# A nanobody on the methionine patch of a PTS IIA protein

The surface this nanobody covered was a patch of strands, loops and short helices, rich in methionine and dotted with acidic side chains. It belonged to the glucose-subfamily IIA component of the phosphotransferase system (PTS) of Thomasclavelia ramosa. All structures and effects described here came from a prediction model rather than experiment, and real binding may differ.

Target sequence: MLNLFKKKSKSVEVLAPLTGTTLSIEEVPDPVFSEKMMGEGIAIKPTTDTVVAPFKGTVKMLMPNSGHAVGLLSEDGLEILIHVGMDTVSLEGEGFEVLTEVEAKVESGDPLIKFDEAFLKSKEMDTLTMVVVTNPGDFQPEQFLTNKEVKAANDPIMVYKK

Starting nanobody: QVQLVESGGGLVQAGASLRLSCAASGSLFYSRFNMAGWYRQAPGKQRELVAAIRLKSDNQNYADSVKGRFTISRDRAKNMVYLQMNSLKPEDTAVYYCNFFSNIEHGNPGSWGQGTQVTVSS

Residues were numbered sequentially along each chain, without an antibody numbering scheme. A script chose the mutations, always in the binder, and each variant was compared with the template, the best design up to that point.

## CDR3 and the central strands

The first variant, F101L+N103L, replaced binder residues resting on the target's M38 and L81, respectively. The predicted verdict on binding was strongly unfavorable, so the starting design remained the template. The model found no convincing placement for the variant. Leucine is greasy like those partners, but it may have missed the reach of the ring at 101 or the polar amide at 103.

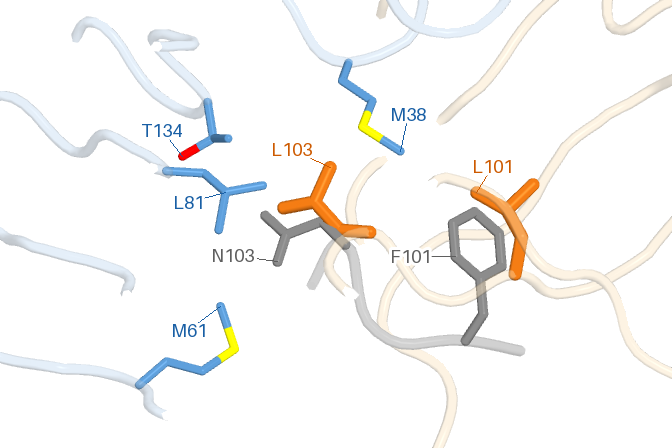
F101L and N103L beside target M38, M61, L81 and T134, with old side chains in gray, new ones in orange and target residues in blue. These views use one predicted model apiece and draw its polar contacts as dashes; a bond that most other predictions lack is treated as absent in the text.

N59Y+I104H removed a hydrogen bond to the target's N135, along with an isoleucine that lay against target M61, M63 and A69 while its backbone bonded to H68. Modeling suggested a large loss of affinity. The docking became uncertain, perhaps because histidine was too polar for those hydrophobic neighbors, though the tyrosine could also have contributed.

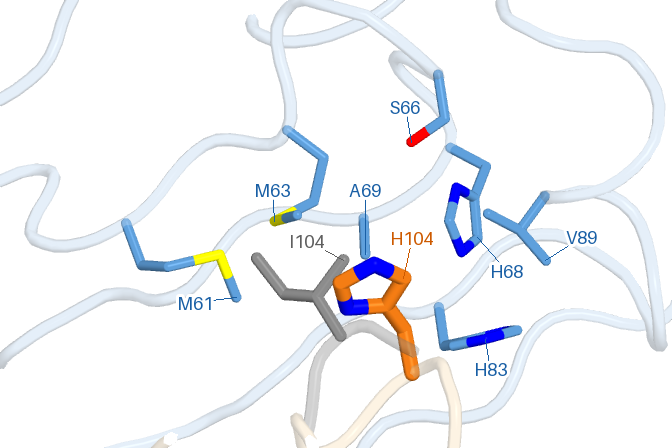
I104H among target M61, M63, H68, A69 and H83.

N34V+N103F+I104N changed that isoleucine again, plus the asparagines touching target M61 and L81. The template was predicted to be the better binder by far. No reliable complex emerged. An amide among methionines would struggle to replace the hydrogen bonds it had with water, which made I104N one plausible suspect.

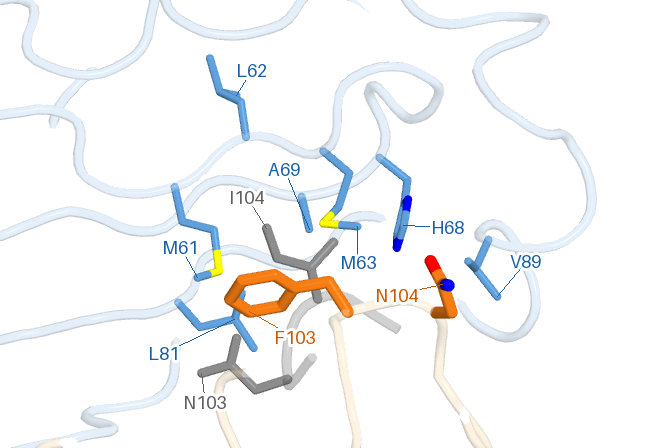
I104N and N103F near target M61, M63, A69 and L81, with the variant laid onto the template's pose.

## The flanking loops and their contacts

N34P+N59Q altered the CDR1 contact with target M61 and the CDR2 hydrogen bond to target N135. With both in place, the binder fell far behind the template in predicted binding, and its orientation was unresolved. Proline restricts the backbone and might have distorted CDR1, while glutamine's extra carbon could have misplaced the amide.

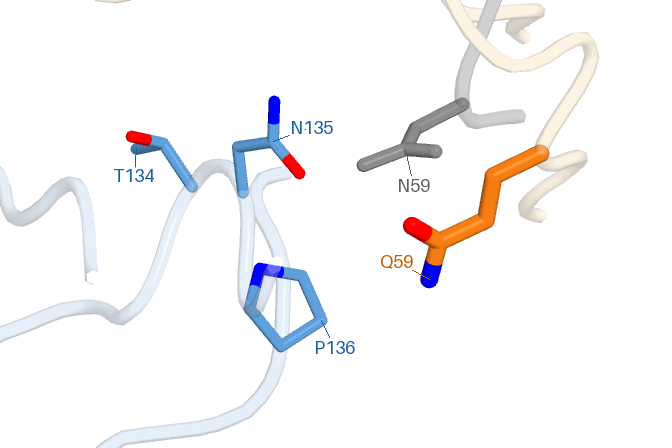
N59Q next to target T134, N135 and P136.

R32Y+S57R+I104Y replaced an arginine lying on target M63, a serine grazing target N135, and the isoleucine against target M61, M63 and A69. It seemed to leave computed affinity much lower, with no dependable binding mode. Burying a tyrosine hydroxyl at 104 could have been costly, but the other mutations clouded that reading.

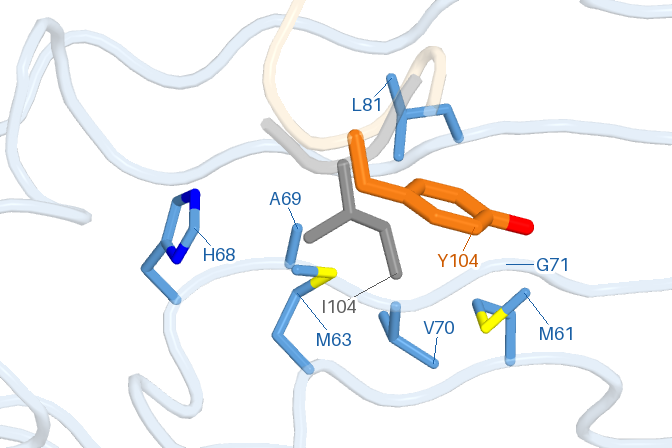
I104Y facing target M61, M63, A69, G71 and L81.

In N61S+S102R, the binder's N61 had leaned on target M37, and its S102 had only brushed target M61 and M63. The pair was classed as strongly destabilizing for predicted binding. The model could not settle on a complex. Serine offered less surface to M37, and a long, charged arginine may have crowded CDR3.

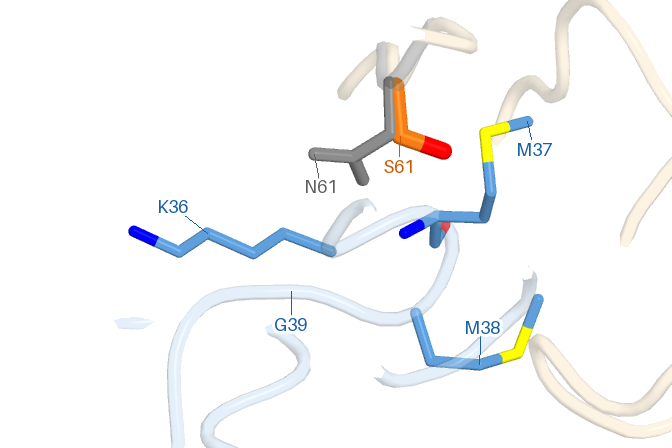
N61S near target K36, M37 and M38, with the variant superimposed on the template's pose.

S57K+F101Y changed the serine at the edge of target N135 and the ring on target M38. The binding forecast was very unfavorable, and the variant lacked a trustworthy fit. A new hydroxyl beside methionine or a new charge in CDR2 might have been responsible.

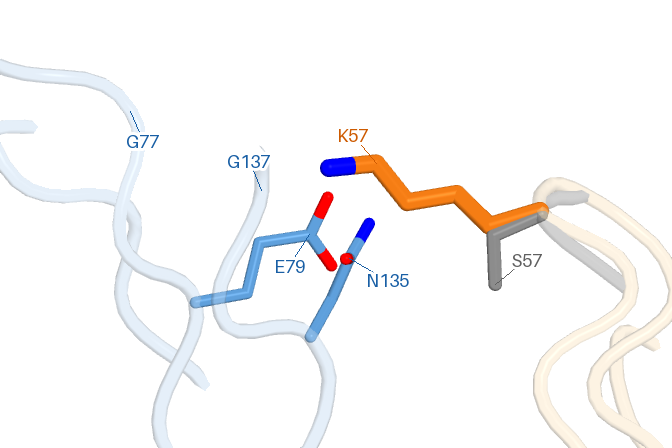
S57K near target E79, N135 and G137, shown on the template's pose.

## The acidic rim and the methionines inside it

R54L+I104V gave up a salt bridge to target E79 and trimmed the isoleucine on target M61, M63 and A69. In the model, the binder lost affinity, though less dramatically than in the earlier variants. Its placement was still doubtful. Leucine offered E79 no polar partner, and valine probably filled less of the hydrophobic space.

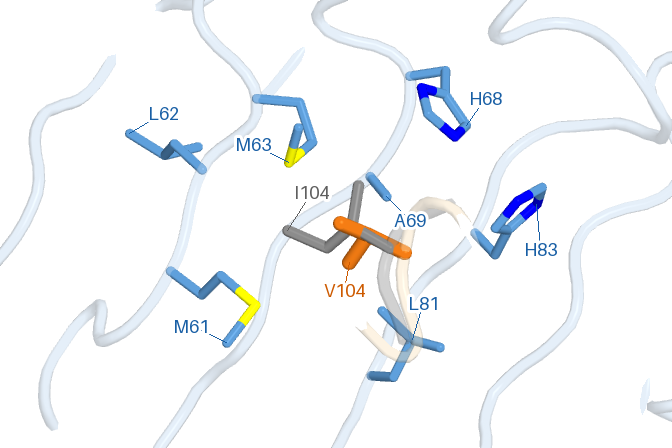
I104V beside target M61, M63, A69 and L81.

R54L+H106W removed the same salt bridge and a histidine that hydrogen-bonded to target D30 while nestling against V32, F33 and M38. The template was expected to outperform this variant by a wide margin. No clear docking survived, possibly because tryptophan was too bulky for the histidine's niche, on top of any cost from R54L.

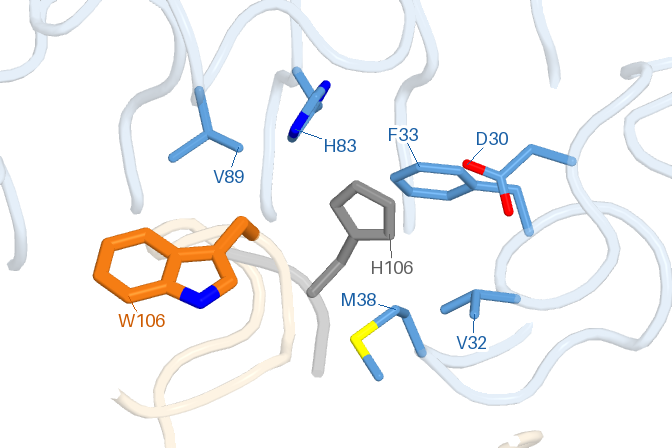
H106W near target D30, V32, F33 and M38, overlaid on the template's pose.

R32Y+S102R combined mutations seen separately before, at the arginine on target M63 and the serine skimming target M61 and M63. The resulting binder badly underperformed the template in the prediction. With the complex undefined, there were no new contacts to show which mutation mattered.

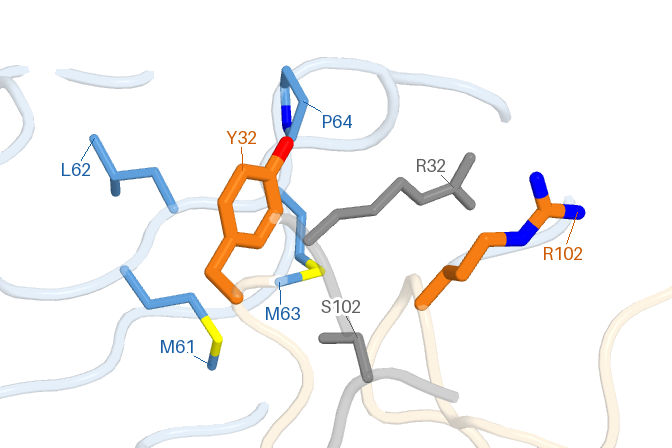
R32Y and S102R alongside target M61, L62, M63 and P64.

R32K+M35I swapped that arginine for another cation and replaced a binder methionine in faint contact with target M38. Modeled affinity came out far lower, and the binding geometry was uncertain. Even these conservative changes altered shape: lysine lacks the flat guanidinium group, and isoleucine branches close to the backbone, where it might have disturbed CDR1.

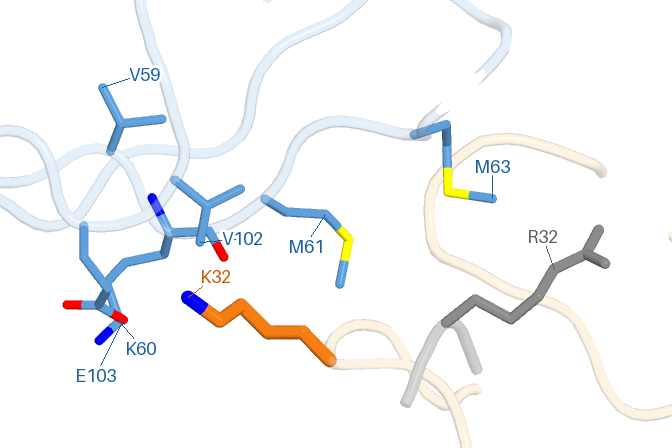
R32K near target K60, M61 and M63, placed on the template's pose.

N61L+E105I put hydrophobic side chains where the binder had touched target M37 from CDR2, and target M63 and V89 from CDR3. This was predicted to destabilize binding severely, and no credible arrangement appeared. The original residues may have packed with their carbon atoms while keeping their polar tips in water, which the replacements could not do.

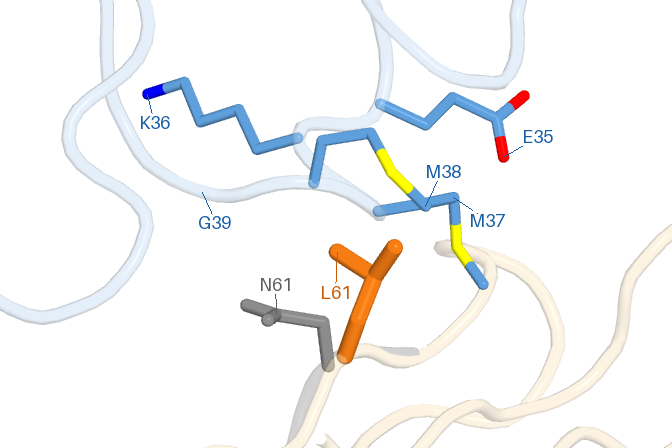
N61L beside target K36, M37 and M38, aligned to the template's pose.

R32T+N61R+I104Q changed the residue on target M63, the one on target M37, and the isoleucine against target M61, M63 and A69. The computed verdict was heavily unfavorable. The model could not position the binder with confidence. Glutamine, like asparagine earlier, brought an amide to a greasy spot, although its share of the loss was unknown.

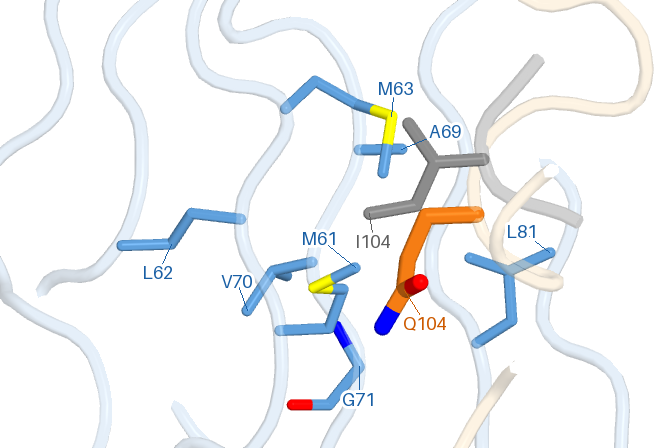
I104Q among target M61, M63, A69 and L81.

N103P+H106R replaced the asparagine on target L81 and the histidine contacting target D30, V32, F33 and M38. Modeling pointed to a plain loss of affinity, so the starting design was still the template. The complex was again poorly defined. Arginine could in principle pair with D30, but it may have fitted the niche poorly, or proline may have bent CDR3.

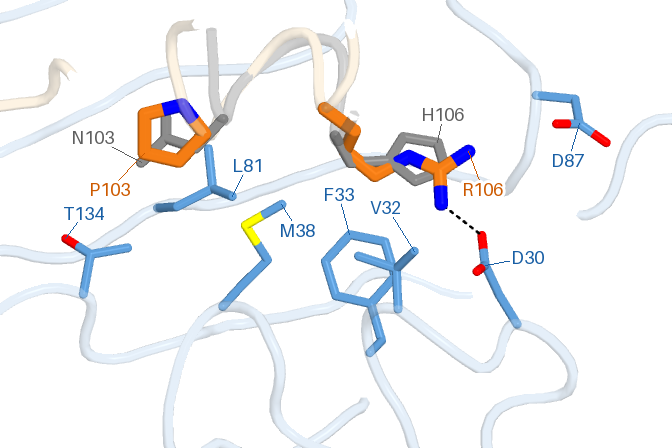
H106R and N103P near target D30, V32, F33, M38 and L81.

## CDR2 and the surface from M37 to N135

A52L+R54Q enlarged an alanine that scarcely reached target M37 and removed the salt bridge to target E79. The variant was predicted to outperform the template and took its place, carrying both mutations forward. The binder's L52 and framework A63 now packed against target M37, and its Q54 hydrogen-bonded to the backbone of target T134, while its F101 lost contact with target M38. Better coverage of M37 may have helped, and glutamine could make a polar contact unavailable to the leucine tried at 54.

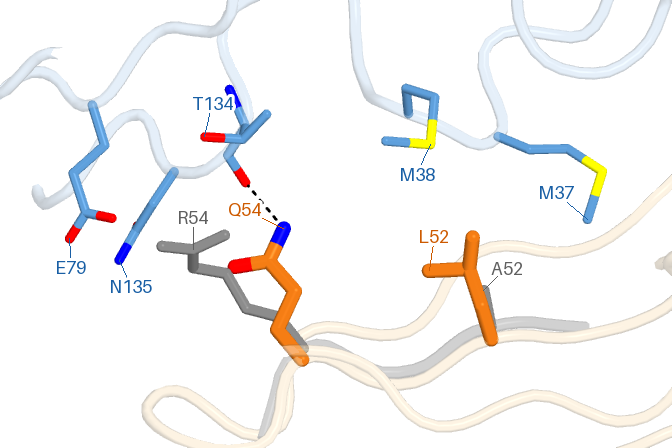
R54Q and A52L with target M37, M38, E79, T134 and N135.

M35F+A36M+N59V changed two CDR1 residues with no steady hold on this template's target, and an asparagine by now only grazing target N135. With these in place, predicted binding far surpassed the template's, and the variant became the new template.

The pose shifted. Binder F35 settled on target M38 and T134, V59 packed against target N135, and R32 reached target K60, L73 and E79. Binder M36 made no lasting contact, L52 left target M37, and I104 left target M61 and L62. The gain probably reflected this broad reseating, which could not be credited to one mutation.

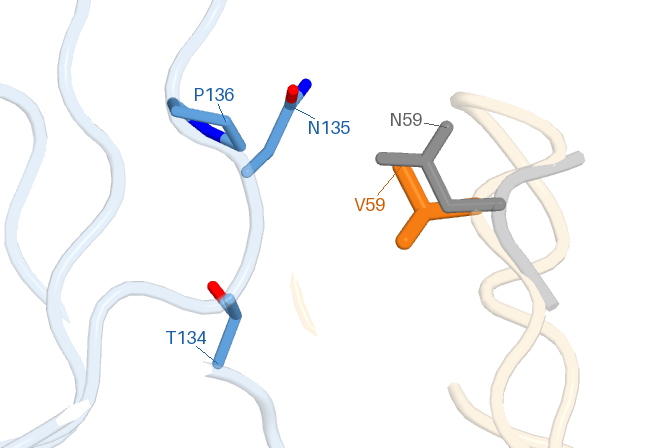
N59V against target T134, N135 and P136.

## The surface around M38

F35W+N61M enlarged the ring on target M38 and T134 and replaced the asparagine on target M37. Affinity appeared much lower in the model, so the template was kept. The variant had no well-defined docking. Tryptophan may have overfilled a space that suited phenylalanine, but every variant altering binder N61 had fared poorly, leaving either explanation open.

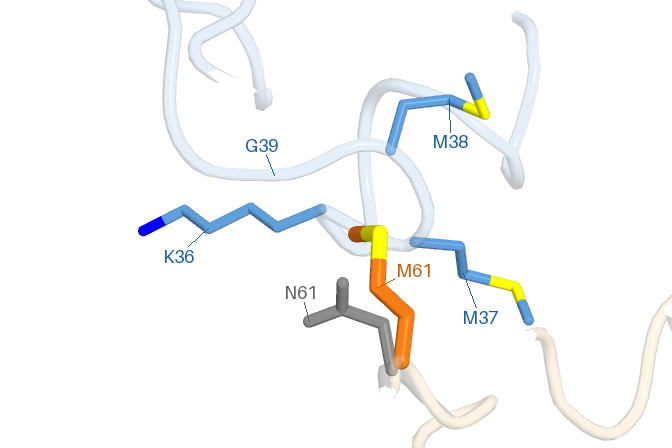
N61M near target K36, M37 and M38, laid onto the template's pose.

N34V+I104F replaced an asparagine that no longer had a steady target contact and an isoleucine that now only brushed target V89. The pair was predicted to stabilize binding, and both mutations were kept.

Binder F104 packed against target M38, M61, M63 and L81, with a backbone hydrogen bond to H83. Beside it, binder N103 gained a backbone hydrogen bond to target H68 and packing on V89. Binder E105 traded its bond to target H68 for one to the backbone of D87. Elsewhere, binder F35 left target M38 and L49 left target V32.

Since V34 made no steady contact, the likelier explanation was a large nonpolar ring filling the methionine cluster. An indirect role for V34 remained possible, and the earlier substitutions at 104 had been tested on a different template.

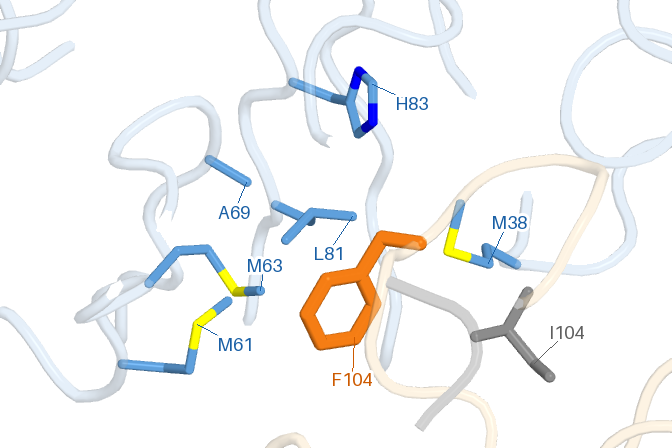
I104F among target M38, M61, M63, L81 and H83, with the old binder laid onto the new pose.

## What the target wanted

That last variant was the best overall, with a confidently modeled interface and predicted binding far better than the start's. It carried N34V+M35F+A36M+A52L+R54Q+N59V+I104F.

Final nanobody: QVQLVESGGGLVQAGASLRLSCAASGSLFYSRFVFMGWYRQAPGKQRELVALIQLKSDVQNYADSVKGRFTISRDRAKNMVYLQMNSLKPEDTAVYYCNFFSNFEHGNPGSWGQGTQVTVSS

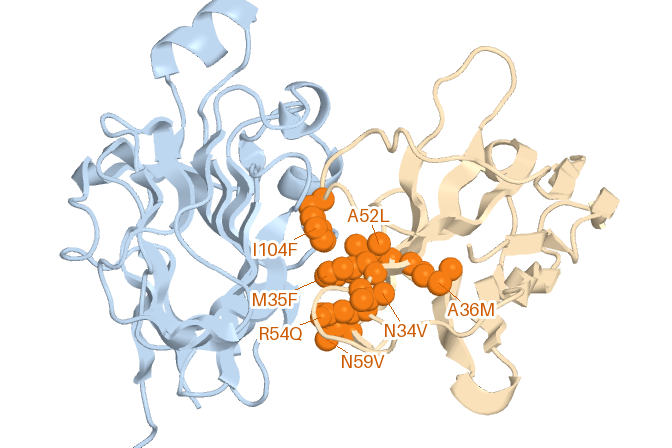
The final complex, with the target in pale blue, the binder in pale orange and side chains differing from the start as orange spheres.

The predictions favored phenylalanines over the hydrophobic center. Binder F104 sat among target M38, M61, M63 and L81, F101 covered target V32 and M38, and F35 rested on target T134. The binder's F33, never mutated, spread across target K60, M61, G71, E79, I80, L81 and T134. Nearby, binder L49, N61 and A63 covered target M37, and a compact valine at 59 met target N135.

At the rim, the model favored polar side chains. Binder R32 formed a salt bridge with target E79, and Q54 hydrogen-bonded to E79 and the T134 backbone. Binder E105 bonded to target H83 and the D87 backbone, while backbone hydrogen bonds tied binder N103, H106 and D64 to target H68, D30 and E35, respectively. Like charges still sat close together at binder R32 and target K60, binder D64 and target E35, and binder E105 and target D87.

Because mutations always came in groups, the warnings were tentative. The predictions leaned against polar or smaller side chains at binder position 104, tryptophan at 35, leucine at 54, new positive charges at 57 or 102, and replacing R32, N61, F101, N103, E105 or H106. They favored closely fitted nonpolar rings on the methionine patch, with hydrogen-bonding partners around its edge.